User: The target is a bacterial B12-binding domain-containing protein. Its site combines a helical patch rich in basic side chains with glycine-rich loops.

Target sequence: MANRIKVLLTKPTHDAHDRGARYLARKFRDAGFEVVFTNFLVAEEIIATALQEDVDVIGVSSSAGGHMPVFEELMSGLAAASVDDVLVIGGGIIPDVDARVLAGLGVPAVFGPGASAESAVEFIKEHVRQRSAV

Starting minibinder, 67 residues: SKEALRELQRDHERYMDEFDDNIREEKRKGGGEAKEEVADLEEIKQDIDNEFKGMIESMKKIIAANQ

Advisor: Binder helix 1 lies along the target's G112–S116 loop, while helix 2 runs past target R19, Y23, R26, K27 and I93. All structures and outcomes here come from computation, not measurement. Each trial is compared with the reference, the best design so far.

User: What do the binder mutations D40Y and E51L do? D40 touches target Y23 and forms a salt bridge with R26, and E51 rests against target H17 and I93.

Advisor: The predicted effect is negative. The binder cannot be placed reliably, so there are no new contacts to interpret, though removing the charge that pairs with R26 may contribute.

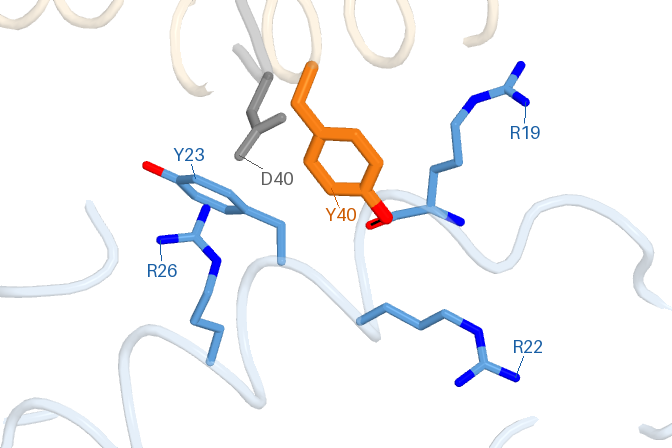
D40Y, with the old side chain gray, the new one orange, and target R19, R22, Y23 and R26 blue. Throughout, dashed lines are the polar contacts of just the one model drawn; the description keeps to bonds found in a majority of the models.

User: What about L41I with E51V? L41 lies against target Y23, and E51 against H17 and I93.

Advisor: Predicted affinity is about the same, and the start remains the reference. I41 still meets Y23, while V51 keeps only H17. Small contact gains and losses elsewhere may offset each other.

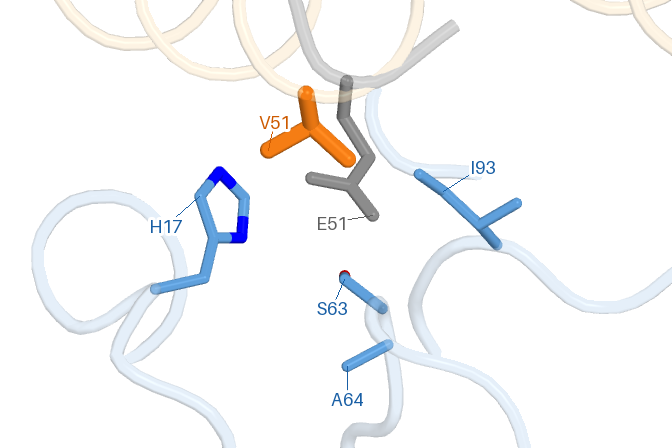
E51V beside target H17, S63, A64 and I93.

User: In helix 2, I44 sits against target R19, G20 and Y23. How does I44M fare?

Advisor: The predicted effect is neutral, so I44 stays. Methionine reaches the same residues, suggesting that a flexible hydrophobic chain can fill this space too.

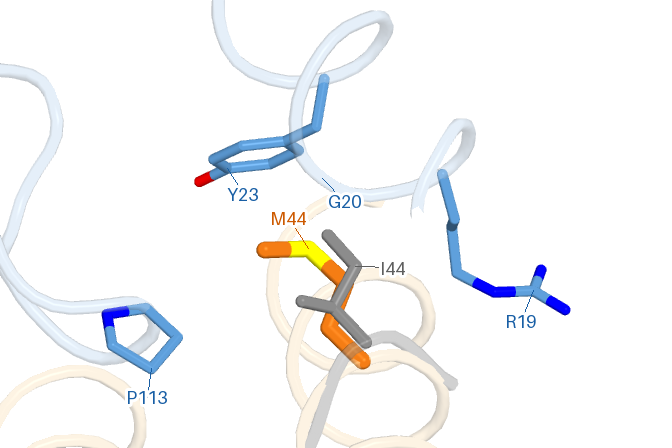
I44M among target R19, G20, Y23 and P113.

User: And E37D? E37 hydrogen-bonds to target Y23 and forms salt bridges with R26 and K27, close to the acidic D30.

Advisor: Predicted affinity is higher, making this the reference. D37 keeps both bridges and rests against Y23 without the hydrogen bond. The shorter chain no longer approaches D30, which probably eases repulsion.

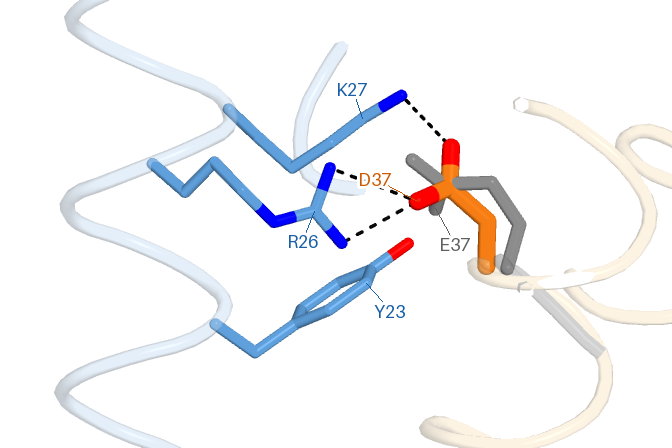
E37D with target Y23, R26 and K27.

User: What happens when D37T replaces that aspartate, with its Y23 contact and salt bridges?

Advisor: The predicted effect is strongly negative, and D37 stays. Threonine touches Y23 but bridges to neither R26 nor K27, so the negative charge appears important here.

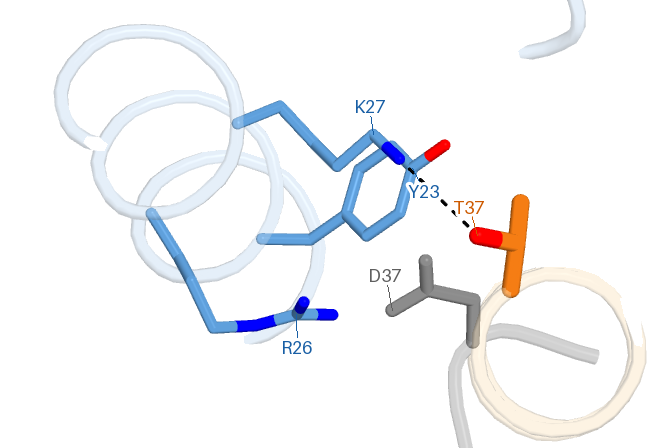
D37T with target Y23, R26 and K27.

User: How about E33K and E43L in helix 2? E33 lies near target D30, and E43 pairs with target R19.

Advisor: Together they have a positive predicted effect, and both enter the reference. K33 forms a salt bridge with D30, while L43 leans against R19. Turning repulsion into attraction plausibly helps, as may covering arginine's hydrocarbon stem, but the trial does not separate the two.

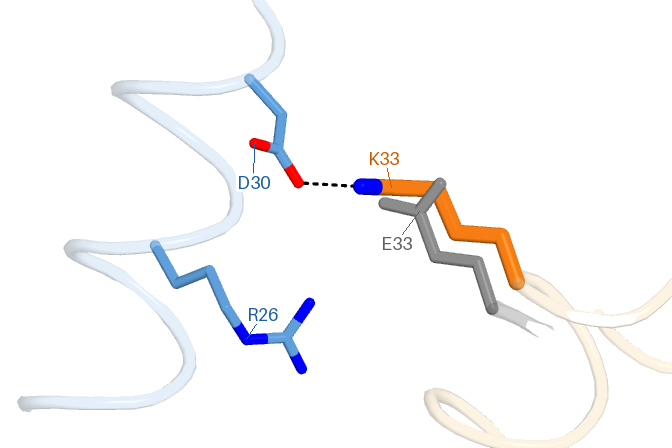
E33K near target R26 and D30.

User: In helix 1, E18 touches target G114, and F19 covers P113 and G114. What comes of E18H with F19V?

Advisor: Predicted affinity is far lower. H18 only grazes G114, and V19 loses P113. A poorer fit against the loop is a likely cause, although neither mutation can be blamed alone.

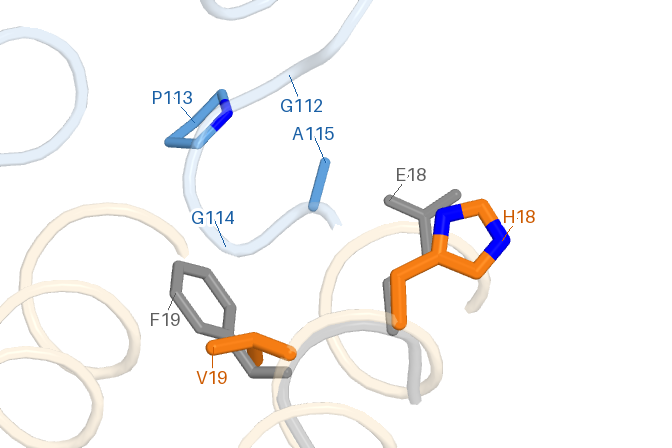
F19V and E18H along target G112, P113, G114 and A115.

User: What about Y15K with E26I? Y15 contacts target I93 and P113 and hydrogen-bonds to the I94 backbone. E26 pairs with target K27 but sits near E118.

Advisor: The pair gives higher predicted affinity and is carried forward. K15 keeps only P113, and I26 just brushes target Y23. Binder E18 gains hydrogen bonds to the backbone of target G114 and A115. Better seating on that loop, or less repulsion from E118, may outweigh the lost contacts.

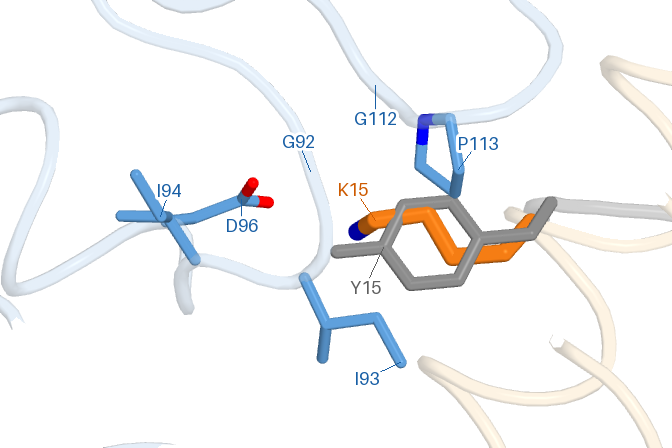
Y15K near target I93, I94, D96 and P113.

User: K15 now touches target P113, and E18 lies along G112, G114 and A115 with those backbone bonds. What do K15I and E18T do?

Advisor: Their predicted effect is negative. I15 retains P113, but T18 keeps only a G114 contact, and binder N22 loses its bond to A115. Threonine may be too short to stand in for glutamate.

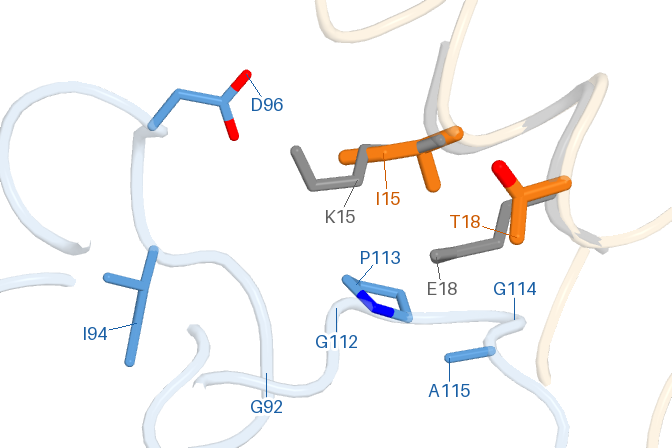
E18T and K15I beside target D96, P113, G114 and A115.

User: And F19Q with I44Y? F19 covers target P113 and G114, while I44 meets R19, G20 and Y23.

Advisor: Much lower affinity is predicted. Q19 trades the ring's packing for a hydrogen bond to the G114 backbone, and Y44 contacts G20, I93 and P113. Binder E18 loses its backbone bonds, suggesting that the pair unsettles the loop fit despite new contacts earlier in helix 1.

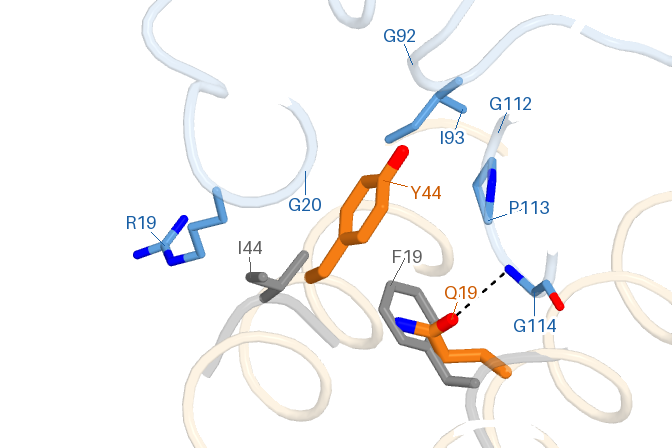
I44Y and F19Q among target R19, G20, I93, P113 and G114.

User: What if F19M accompanies F52N? F19 has those same loop contacts, and F52, in helix 2, rests on target I93.

Advisor: The predicted effect is large and negative. M19 keeps only P113, N52 finds no stable partner, and binder E18 again loses its backbone bonds. Removing both rings probably costs hydrophobic packing on both target loops.

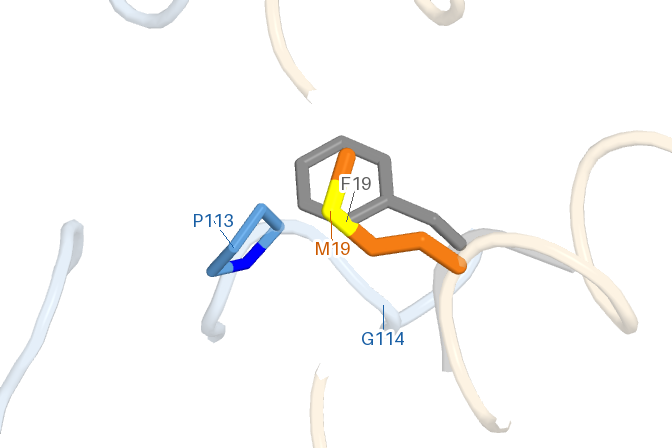
F19M against target P113 and G114.

User: How do E18I and F19L fare? E18 bonds to the target backbone at G114 and A115, beside F19 on P113 and G114.

Advisor: Predicted affinity falls far below the reference's. I18 scarcely reaches the loop, and L19 loses P113. Isoleucine's side chain cannot hydrogen-bond and leucine lacks a flat face, so hydrophobicity alone seems insufficient.

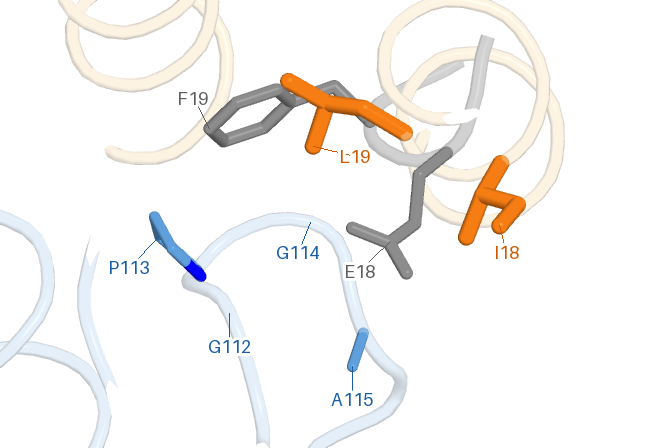
E18I and F19L along target G112, P113, G114 and A115.

User: Binder L43 leans against target R19. What does L43F do?

Advisor: It lowers predicted affinity. F43 makes only glancing contact with R19, perhaps because the rigid ring fits the arginine less well than leucine does.

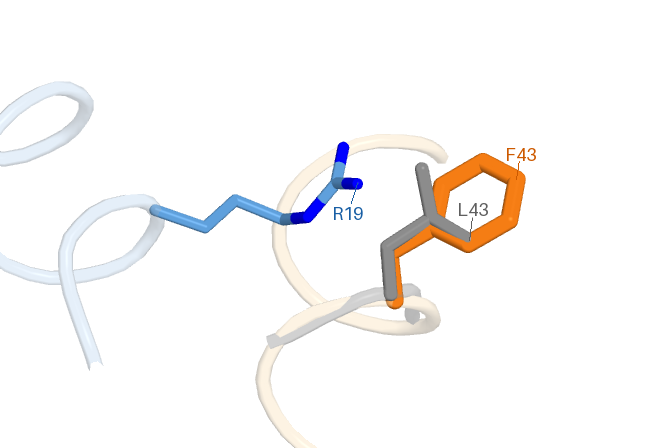
L43F beside target R19.

User: And I44L, where isoleucine touches target R19, G20 and Y23?

Advisor: The predicted effect is negative. L44 keeps R19 and G20 but loses Y23, and binder E18 loses its bond to G114. Methionine kept Y23 and was tolerated in an earlier reference, so shape and reach probably matter.

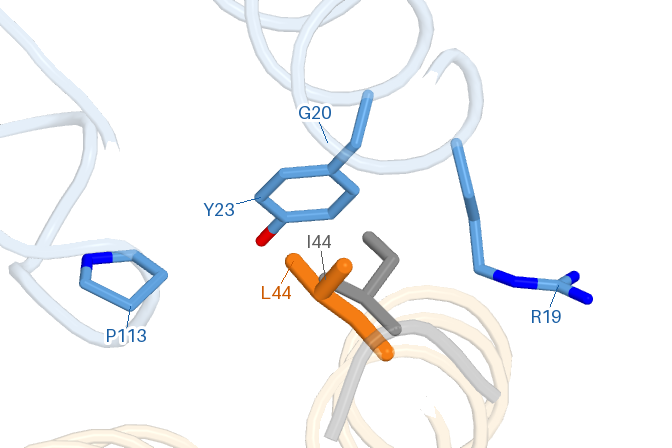
I44L among target R19, G20, Y23 and P113.

User: What about E18Q with N22K? Both original residues hydrogen-bond to the backbone of target G114 and A115, and N22 also touches S116.

Advisor: Predicted affinity is much lower. Q18 still touches G114, and K22 keeps S116 and adds a salt bridge to target E118, but neither bonds to the backbone. The new bridge apparently cannot make up for that.

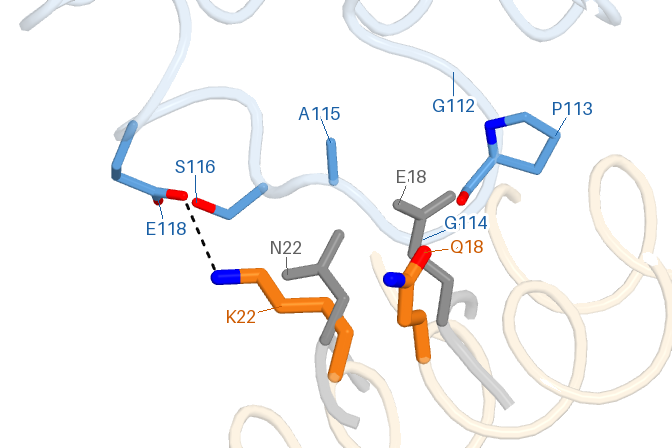
E18Q and N22K near target G114, A115, S116 and E118.

User: How does R14H with I44E fare? R14, in helix 1, forms a salt bridge with target D96, and I44 meets R19, G20 and Y23.

Advisor: This pair has a strongly negative predicted effect. H14 hardly reaches D96. E44 pairs with R19 and bonds to the G20 backbone but loses Y23, while binder E18 loses its loop bonds. The broken bridge and the cost of burying a charge could both contribute.

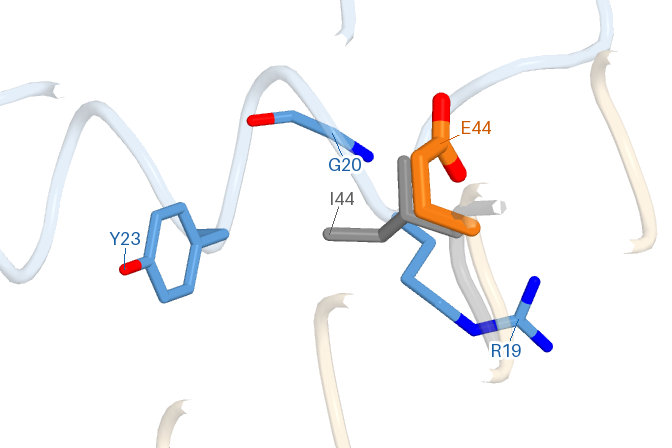
I44E with target R19, G20 and Y23.

User: Which design is best overall?

Advisor: It is the reference carrying Y15K, E26I, E33K, E37D and E43L. Its predicted affinity is far higher than the start's, and its interface is modelled with confidence.

Final sequence: SKEALRELQRDHERKMDEFDDNIREIKRKGGGKAKEDVADLELIKQDIDNEFKGMIESMKKIIAANQ

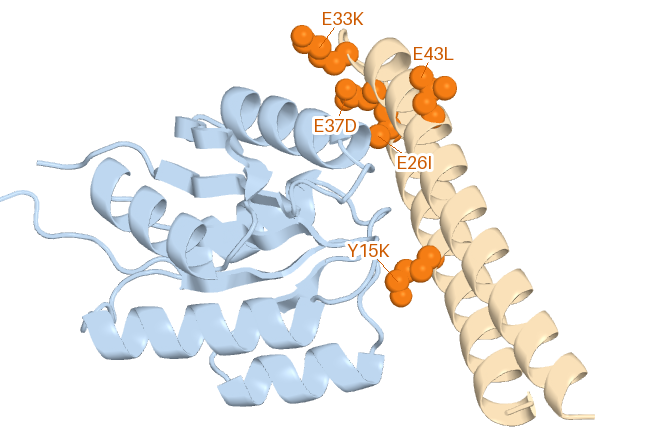
The final complex, with the target pale blue, the binder pale orange, and side chains that differ from the start as orange spheres.

User: What does this target want from a binder?

Advisor: On helix 1, the predictions favor E18 and N22 bonding to the backbone of target G114 and A115, with aromatic F19 over P113 and R14 paired with D96. These positions changed only in paired mutations, so their individual weights are uncertain.

On helix 2, they favor a short acid at 37 facing target R26 and K27, and a hydrophobic residue at 44 that reaches Y23. K33 opposite target D30 and L43 against R19 are favored together, as are K15 and I26 on helix 1. Binder D40 and D47 supply further salt bridges, while I48, F52 and M55 cover target I93.

The predictions argue against removing the charge at 37, putting phenylalanine at 43 or leucine at 44, and trading the loop's backbone bonds and aromatic packing for new contacts elsewhere.